The target is a DUF1491 domain-containing protein from Rhodobacterales, and the sequence here may be one domain of it. Its binding site spans strands, a helix and nearby loops, mixing hydrophobic and charged side chains. The binder is an antibody Fv. All structures and binding outcomes here come from computation, with nothing measured.

Target sequence: MSEIGMTLSRLSSDSWISSYRQHLQLEGIPFYILKKGNSVAGSILIKVSMSGDLAKVYHNVLDAKGDSNWDVLIEGNHEEIDKSLERQISFDSDLWLLEVEEKEGKCLLDKPFLKRG

Starting design: VH: DVQLQESGPSLVKPSQTLSLTCSVTGDSSRIKKLSWIRKFPGNRLEYMGFVNDGGDTQYNPSLKSRISITRDTSKNQYYLDLNSVTTEDTATYYCANNGLEYWGQGTLVTVSA VL: DIVLTQSPATLSVTPGNSVSLSCRASQSVNKFLHWYQQKSHESPRLLIKYAKELVSGIPSRFSGSGSGTDFTLSINSVETEDFGMYFCQQNNADLLTFGGGTKLEIK

A model of the two together, with the target as the first chain:
């Protein structure tokens, strides 16, 4: 098997989201799909809602090695975040918007098995 | 996949209406919003506006009194009308989907007497 | 309107070398800054979304960085197929605007 053939295909957006939802459910962390996007290749934005009217939005980036990581796109209070996200959804209808609710920002995106790619 | 193709006249006289068509082939169900963008001589790009699948539109304020973007879902076609053109409207016109991932080939429109 | 200023206007490079292209916004666009490539006689092609998110199918030698007002597109080990125009585009405001472009040409 060539090294190219050993590189795993990137999961479709909907498959990755289904896996993510299941892992969050095992931890008892509430998860919502606020906006469905393109099932195959839609970009995924994840709003993590914390206590104190704080939220962070994550998106997927590649590091220098080509490995997938989740990075903070924007952060702030819910009103500012939701206004920004609403504008982005209006520009890109293929976009997925997910919400995770956890007081301290636990969202499992640092786990290796949830890396996209 | 989805493919976009612009069509229409390549020459329009000043004061006339520029009318272009964007035809969608392939998986047209993936088009939720269709935008028009133009590229002037000298490589400056200008976003003109969009129409979405609900028929809502948004236009660049600089064009708002002159522009109309419409669609015919039965033909998978989208239309750009730009009224009262001048030589300043000479540009290559593009249609693009949703988040501007897929663009048509572009069509050069020259406005000249 | 948010003005995006790209520099340099033209960048000459020998294939195999690396380059960085700059985009500066007249006011903060957070990370809602995107990069496009347009080769001669072709349509614009989306490379990077949200400052850093590489679009599927785009080679990993392309990368983006920045937030707020200062953004950079980097190309490691430029290949001959990379020559052409590069544009930044923001959608933080209601009106989408593009930068003036950087021409990447063979030295």
């Amino acid at each position: 098997m060539s090294e190219i053939g050993m590189t795993l295909s990137r999961l479709s957006s909907d498959s990755w989201i289904s896996s993510y939802r299941q892992h969050l459910q095992l931890e008892g962390i509430p998860f919502y799909i606020l906006k469905k996007g393109n099932s195959v290749a839609g970009s995924i934005l994840i709003k993590v809602s914390m206590s104190g009217d704080l939220a962070k939005v994550y998106h997927n980036v590649l590091d220098a090695k080509g490995d997938s990581n989740w990075d903070v796109l924007i952060e702030g209070n819910h009103e500012e975040i939701d206004k920004s996200l609403e504008r982005q959804i209006s520009f890109d209808s293929d976009l997925w918007l997910l919400e995770v609710e956890e007081k301290e920002g636990k969202c499992l995106l640092d786990k290796p098995f949830l890396k996209r790619g | 996949d989805v493919q976009l193709q612009e069509s229409g006249p390549s020459l329009v006289k000043p004061s006339q209406t520029l009318s272009l068509t964007c035809s969608v082939t392939g998986d047209s169900s993936r088009i939720k919003k269709l935008s028009w963008i133009r590229k002037f001589p000298g490589n400056r790009l200008e976003y003109m506006g969009f129409v979405n699948d609900g028929g809502d539109t948004q236009y660049n304020p600089s064009l708002k009194s002159r522009i109309s973007i419409t669609r015919d879902t039965s033909k998978n076609q989208y239309y750009l009308d730009l009224n009262s053109v001048t030589t300043e409207d000479t540009a290559t016109y593009y249609c693009a989907n949703n988040g501007l991932e897929y663009w048509g080939q572009g069509t050069l429109v020259t406005v000249s007497a | 309107d948010i003005v995006l200023t790209q520099s340099p206007a033209t960048l000459s490079v020998t294939p195999g070398n690396s380059v960085s292209l700059s985009c500066r916004a007249s006011q903060s666009v957070n990370k809602f800054l995107h990069w496009y490539q347009q080769k001669s006689h072709e349509s614009p092609r989306l490379l990077i979304k949200y400052a850093k998110e590489l679009v599927s199918g785009i080679p990993s030698r392309f990368s983006g960085s920045g937030s707020g007002t200062d953004f950079t597109l980097s190309i490691n080990s430029v290949e001959t197929e990379d020559f052409g125009m590069y544009f930044c585009q923001q959608n933080n405001a209601d009106l989408l605007t593009f930068g003036g472009g950087t021409k990447l040409e063979i030295k």

Binder residues carry H: for the heavy chain or L: for the light chain, and unprefixed residues belong to the target. Numbering is sequential along each chain. Each variant is made from the running best, initially the starting design, and compared with it.

What does L:F32L + L:Y50A do? L:F32 in CDR-L1 lies against L73, I74, S84 and Q88, and L:Y50 in CDR-L2 against L73 and Q88.

Prediction: A large loss, with no reliable placement of the binder. The rings probably cover this patch in a way smaller side chains cannot, though their shares are not separated.

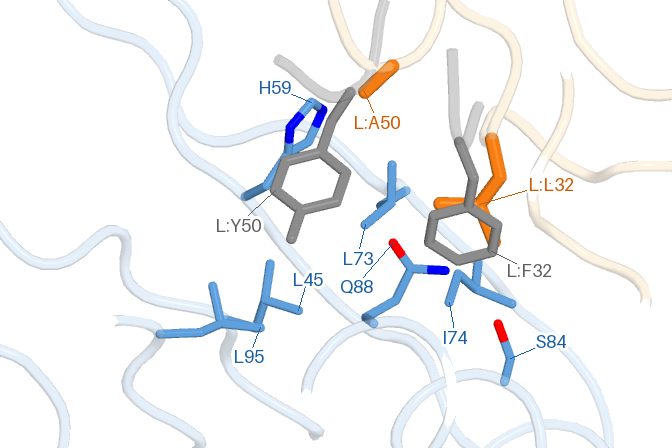
L:F32L + L:Y50A near L73, I74 and Q88, with old side chains gray, new ones orange and target residues blue. These views use one predicted model apiece and draw its polar contacts as dashes; the text follows the consensus of the predictions, so the two can differ.

How does L:L54I + L:D94G fare? L:L54 touches L62, and L:D94 in CDR-L3 forms a salt bridge with R87.

Prediction: The rank is about level, and the starting design stays. Isoleucine still meets L62, while glycine hydrogen-bonds to R87 through its backbone, suggesting the salt bridge is replaceable.

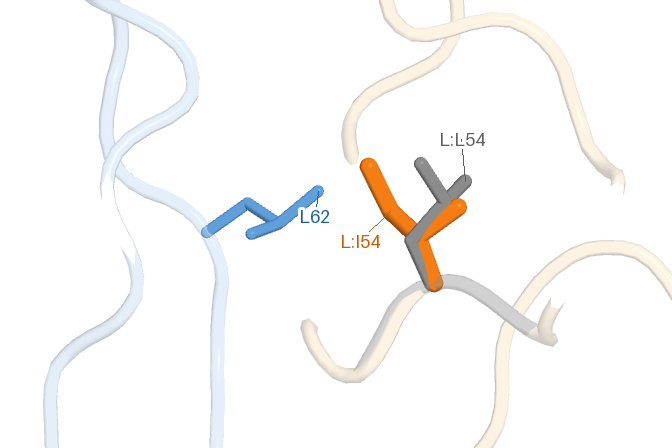
L:L54I beside L62.

What about H:G99R + L:N91T? H:G99 in CDR-H3 makes a backbone-to-backbone hydrogen bond with F91. L:N91 in CDR-L3 hydrogen-bonds to Q88 and rests against F91.

Prediction: The calculation disfavors it. Threonine keeps the asparagine's contacts, while arginine gains salt bridges to D92 and D94 but gives up the backbone bond. That close backbone approach may matter more than pairing charges.

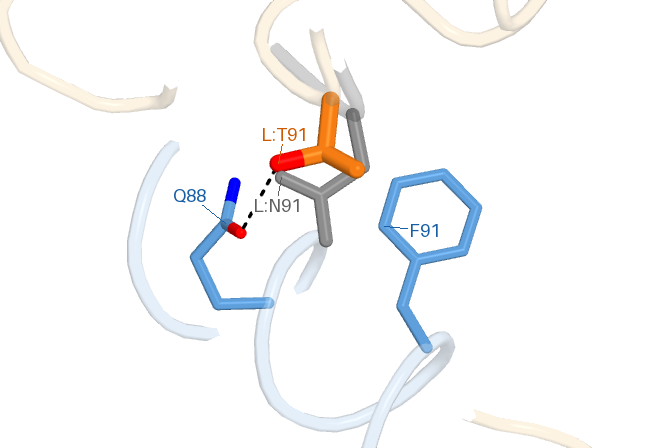
L:N91T with Q88 and F91.

Where does H:E101I + L:E53G land? H:E101 sits near the like charges of D92 and D94, and L:E53 hydrogen-bonds to S43 and H59.

Prediction: Essentially no change, and it is not adopted. Both new residues only graze the target, and L:K49 loses its bond to S43. Relief from repulsion may offset the lost bonds, or neither may matter much.

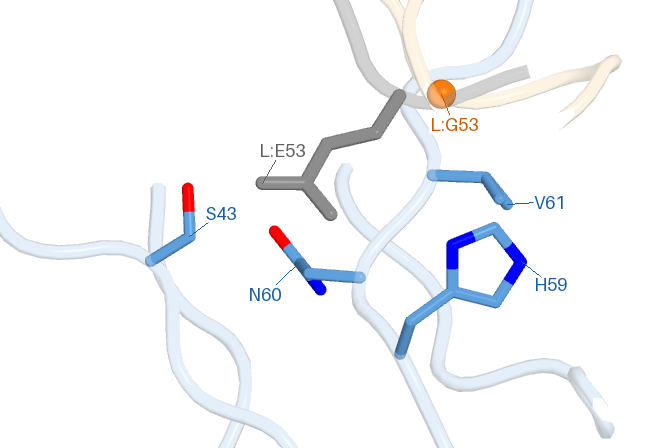
L:E53G near S43, H59, N60 and V61.

What follows from H:G99K + L:K52W? The glycine bonds to the F91 backbone, while L:K52 lies on V61 and pairs with D71.

Prediction: It ranks far lower, and the model finds no convincing complex. Lysine may crowd the backbone contact, and tryptophan cannot form a salt bridge.

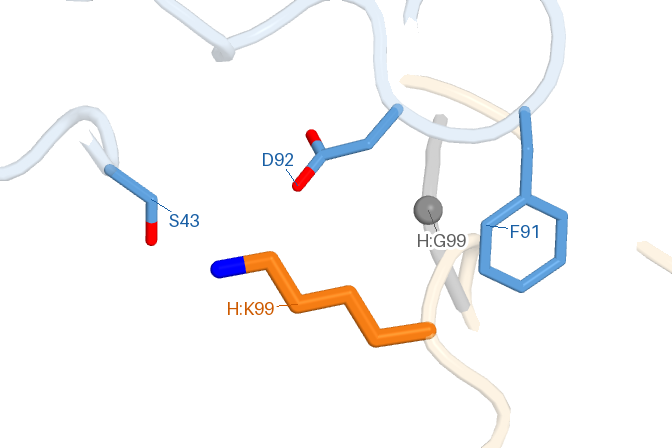
H:G99K near S43, F91 and D92.

How does the calculation treat L:F32I + L:E53R? The phenylalanine covers the patch around L73 and I74, and the glutamate bonds to S43 and H59.

Prediction: The variant is strongly disfavored, and its docking is uncertain. Isoleucine may be a poor substitute for a flat ring, although the charge reversal could also contribute.

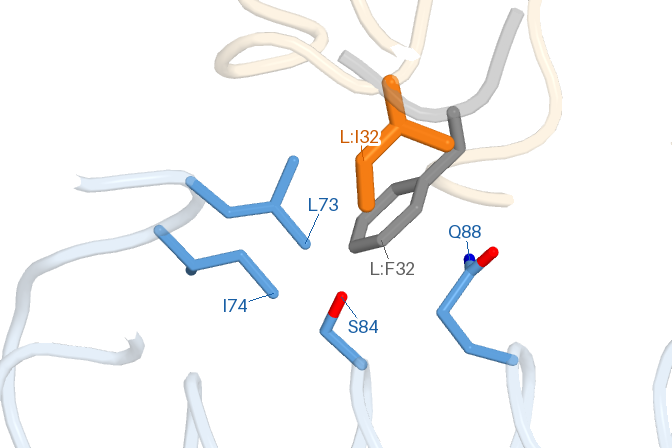
L:F32I with L73, I74, S84 and Q88.

What is the effect of H:K33Q + L:L54R? H:K33 in CDR-H1 hydrogen-bonds to the S90 backbone, and L:L54 leans on L62.

Prediction: Positive, and this becomes the running best. Glutamine keeps the S90 bond and arginine still lies along L62, so the contacts leave the gain unexplained.

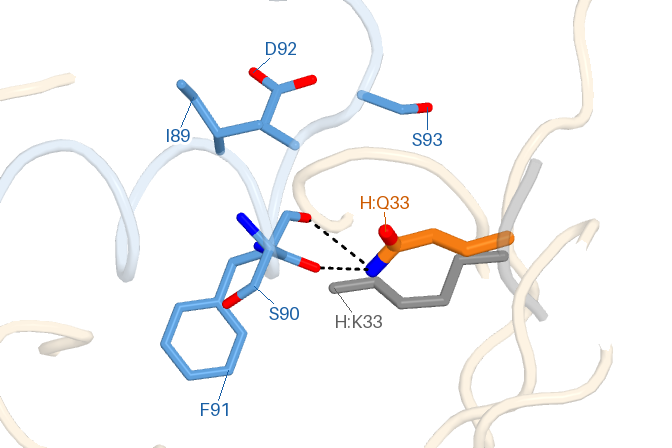
H:K33Q beside the stretch from I89 to S93.

How does H:N98I + L:E53D compare? H:N98 in CDR-H3 hydrogen-bonds to S93 and D94, and L:E53 to S43 and H59.

Prediction: A large loss, without a dependable binding arrangement. Isoleucine has no polar group for the loop, and aspartate has less reach than glutamate; either could be responsible.

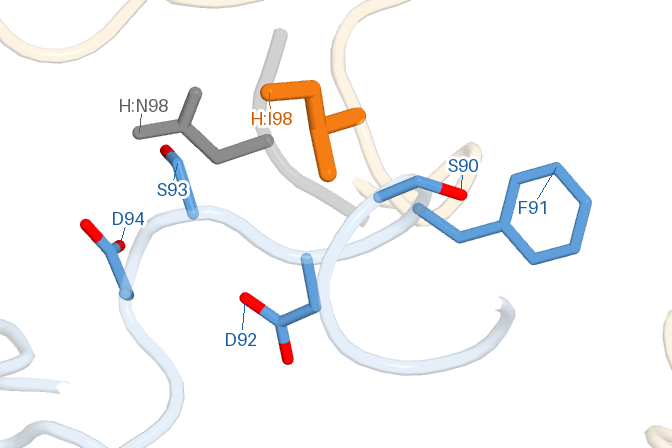
H:N98I near F91, S93 and D94.

What comes of L:K31R + L:S56L + L:N91S? L:K31 in CDR-L1 pairs with D71, bonds to the V72 backbone and touches L73. L:S56 has no consistent contact, and L:N91 engages Q88 and F91.

Prediction: A gain, and all three replacements are carried forward. Arginine adds a hydrogen bond to H59, leucine reaches R10, and serine preserves the asparagine's contacts. L:H34 and L:Q89 now touch F91, and L:Y50 bonds to Q88. The smaller serine may let its neighbors close in, but no replacement can be credited alone.

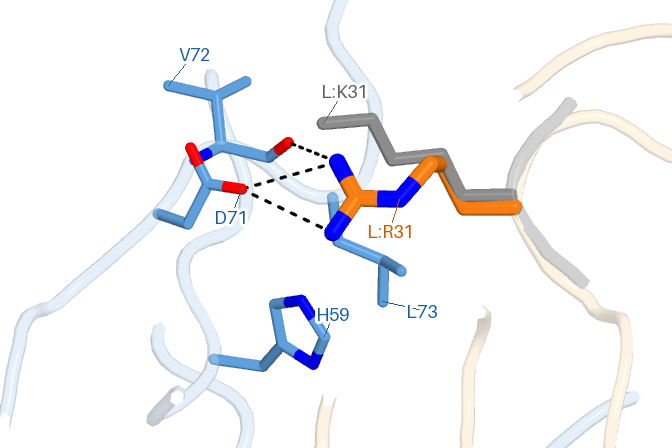
L:K31R with H59, D71, V72 and L73.

What happens with L:K52R + L:R54L? L:K52 contacts V61 and D71. In the running best, L:R54 lies on L62 and hydrogen-bonds to the backbone of L62 and D63.

Prediction: It ranks lower. The new arginine keeps the lysine's contacts, while leucine retains only the packing on L62. The missing backbone bonds are a plausible cause.

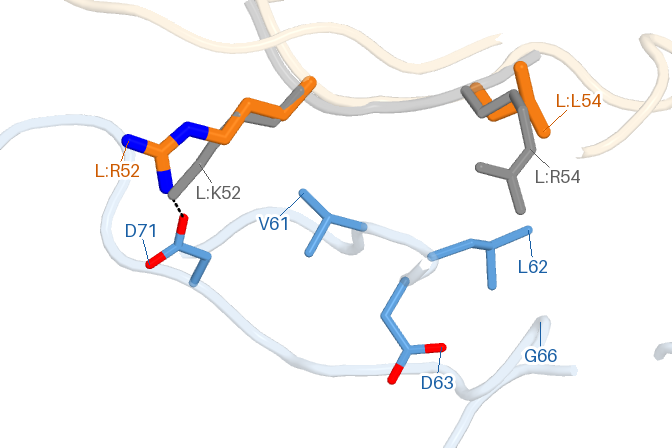
L:K52R + L:R54L near V61, L62, D63 and D71.

Where does H:N98L + L:L56Q + L:Q89E rank? H:N98 bonds to S93 and D94, L:L56 touches R10, and L:Q89 touches F91.

Prediction: Far below the running best. All three positions lose most or all of their contact, and L:H34 leaves F91. Both hydrophobic replacements of H:N98 accompany large losses, suggesting the loop needs a polar partner, though a charge beside F91 may also hurt.

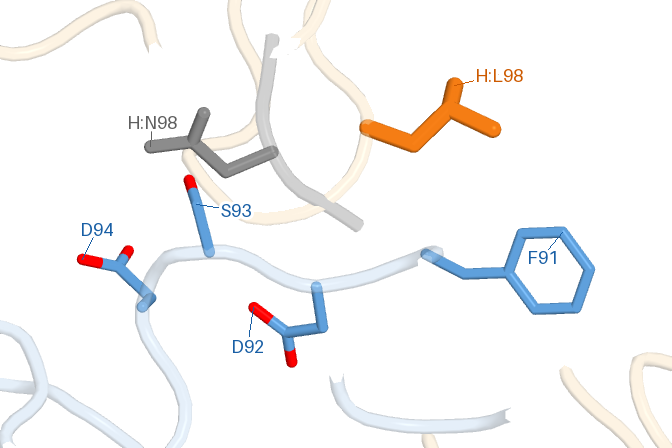
H:N98L beside F91, D92, S93 and D94.

How about L:R31L + L:E53N + L:S91L? L:R31 contacts H59, D71, V72 and L73; L:E53 bonds to S43 and H59; L:S91 bonds to Q88 and touches F91.

Prediction: The effect is strongly negative. L:L31 keeps only its packing on L73, L:N53 shifts to N60, and L:L91 loses the side-chain bond to Q88. The salt bridge from L:K52 to D71 also goes. Hydrophobic contact apparently cannot replace this polar network.

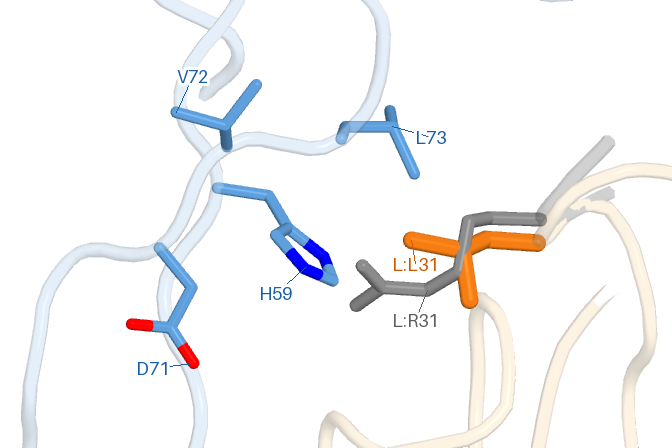
L:R31L near H59, D71, V72 and L73.

What does H:Q33L + H:F50T + H:G99A bring? H:Q33 bonds to the backbone of S90 and F91, H:F50 in CDR-H2 brushes S90, and H:G99 bonds to the F91 backbone.

Prediction: A loss. Leucine trades hydrogen bonds for packing on F91 and S93, and threonine makes no lasting contact. Alanine keeps the backbone bond and adds packing, so the missing donor at heavy position 33 is a reasonable suspect.

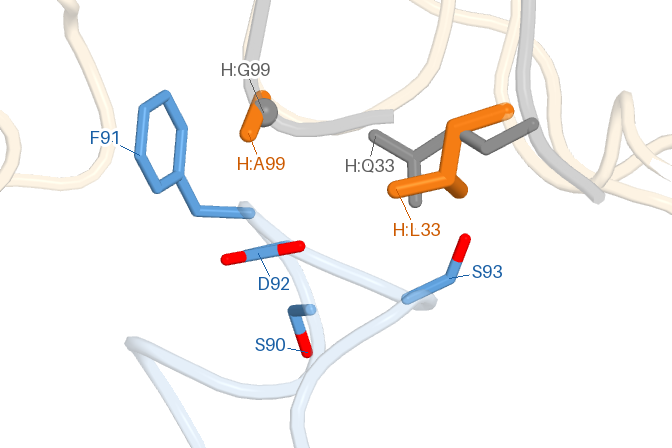
H:Q33L + H:G99A along S90, F91, D92 and S93.

How is L:K52D + L:S91H judged? The lysine pairs with D71 and touches V61, and the serine sits against Q88 and F91.

Prediction: The calculation heavily disfavors it. Aspartate bonds to H59 but puts negative charge beside D71, and L:R31 loses its polar contacts. Histidine touches R87 and F91 but drops the side-chain bond to Q88. Repulsion and crowding may both contribute.

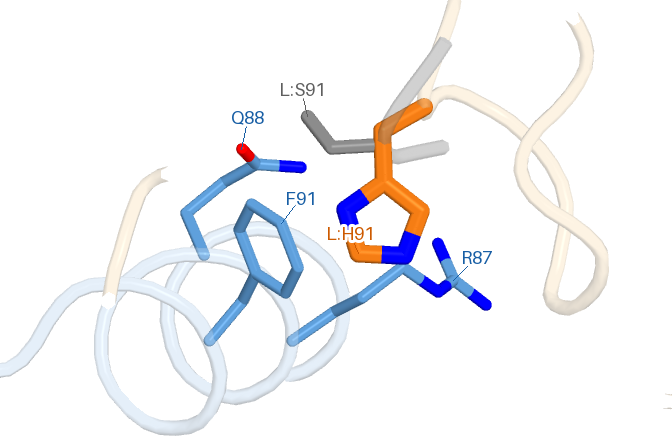
L:S91H with R87, Q88 and F91.

What results from L:A93Y + L:L96H? Both are in CDR-L3, where the alanine skims R87 and the leucine rests on F91.

Prediction: It ranks much lower. The new residues touch the same partners, and L:Y50 loses its bond to Q88, which hardly explains so large a drop. Polar histidine may suit F91 less well than leucine does.

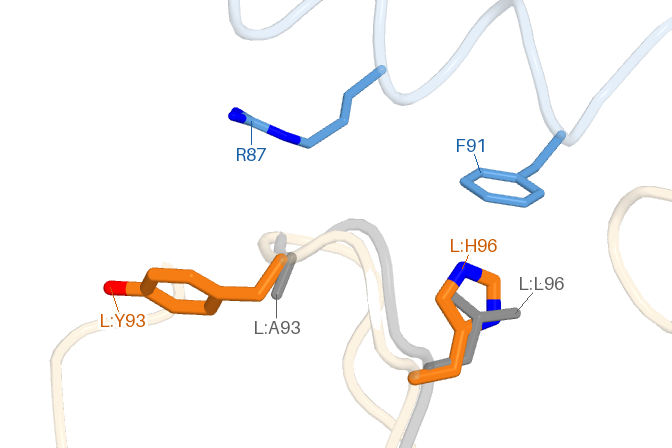
L:A93Y + L:L96H near R87 and F91.

What does the calculation make of H:Q33K + L:R31Q? H:Q33 bonds to the S90 and F91 backbone, while L:R31 engages H59, D71, V72 and L73.

Prediction: It is favored and becomes the running best. The restored lysine keeps the backbone bonds. Glutamine gives up H59 and D71 but bonds to the backbone of both V72 and L73, still packing on L73, while L:L56 leaves R10. At light position 31, hydrogen bonding to the strand seems more useful than charge, though the lysine may share in the gain.

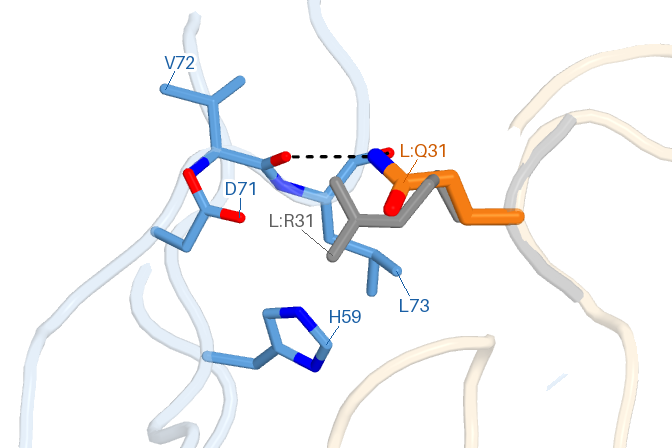
L:R31Q beside H59, D71, V72 and L73.

How does H:L100F + L:S91H + L:A93L come out? H:L100 and L:S91 both touch F91, the serine also bonds to Q88, and L:A93 lightly meets R87.

Prediction: A large loss. Both new rings touch F91, but L:L93 has no regular contact. Position 91 loses its side-chain bond to Q88, L:Y50 its bond to Q88, and H:N98 its bond to D94. Extra bulk around F91 probably disturbs the fit.

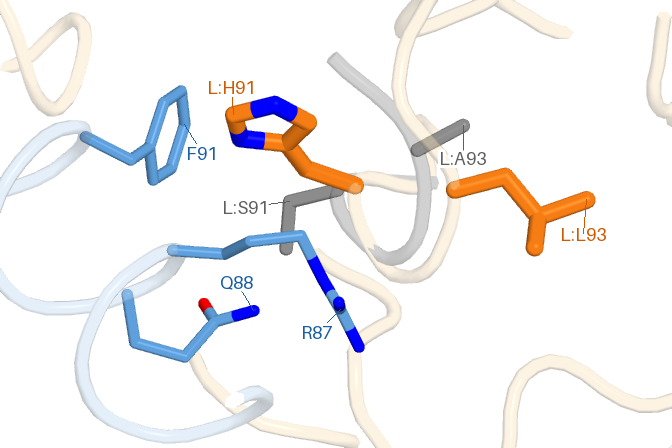
L:S91H + L:A93L near R87, Q88 and F91.

What is the outcome of L:N30S + L:Y50D? L:N30 in CDR-L1 touches I74, and L:Y50 lies across L73, Q88 and L95 while bonding to Q88.

Prediction: The effect is sharply negative. Serine hardly reaches I74, aspartate keeps only L73, and L:E53 loses its bond to H59. A short, charged side chain is probably a poor cover for this largely hydrophobic patch.

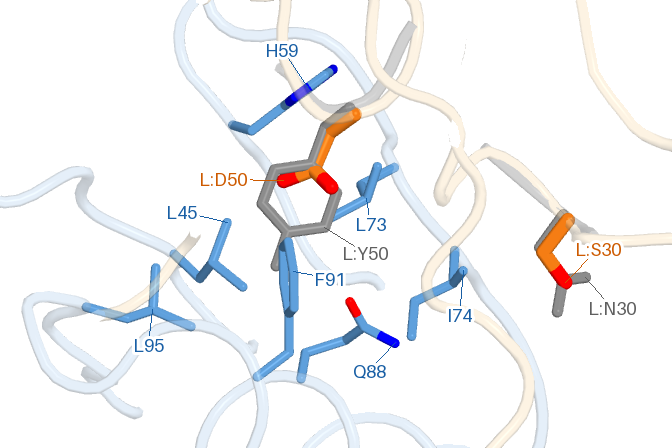
L:N30S + L:Y50D near L73, I74, Q88 and L95.

The overall best is the variant made by H:Q33K + L:R31Q. It ranks far above the start and has a confidently modelled interface. Its net changes are L:K31Q + L:L54R + L:S56L + L:N91S.

Final design: VH: DVQLQESGPSLVKPSQTLSLTCSVTGDSSRIKKLSWIRKFPGNRLEYMGFVNDGGDTQYNPSLKSRISITRDTSKNQYYLDLNSVTTEDTATYYCANNGLEYWGQGTLVTVSA VL: DIVLTQSPATLSVTPGNSVSLSCRASQSVNQFLHWYQQKSHESPRLLIKYAKERVLGIPSRFSGSGSGTDFTLSINSVETEDFGMYFCQQSNADLLTFGGGTKLEIK

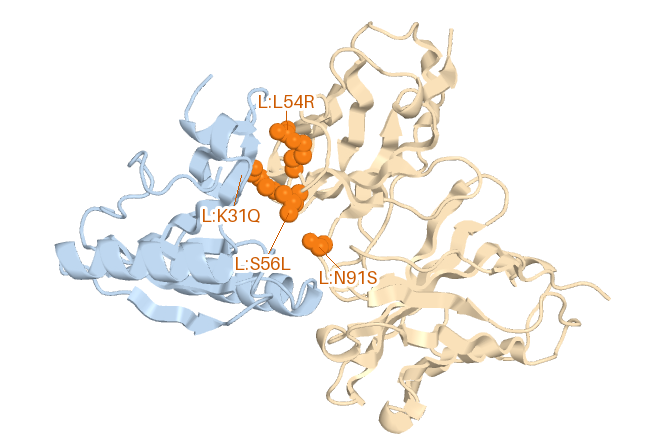
The final complex, with the target pale blue, the binder pale orange and side chains that differ from the start as orange spheres.

What does this target want? Since replacements always came in groups, the preferences at single positions are inferences. The predictions favor aromatic rings at L:F32 and L:Y50 over the L73, I74 and Q88 patch. They favor a close fit around F91, with small, polar L:S91 bonding to Q88, leucines at H:L100 and L:L96, and H:G99 meeting the target's backbone.

Around that core, they favor hydrogen-bonding side chains: H:K33 for the S90 and F91 backbone, H:N98 for S93 and D94, and L:Q31 for the V72 and L73 backbone. L:K52 supplies positive charge for D71, and L:R54 lies along L62. L:D94 and H:E101 appear more negotiable, as does L:E53, although only its glycine replacement came without a loss.

The calculations argue against shrinking the two aromatics, adding bulk around F91, placing negative charge beside D71, and swapping the hydrogen-bonding side chains for purely hydrophobic ones.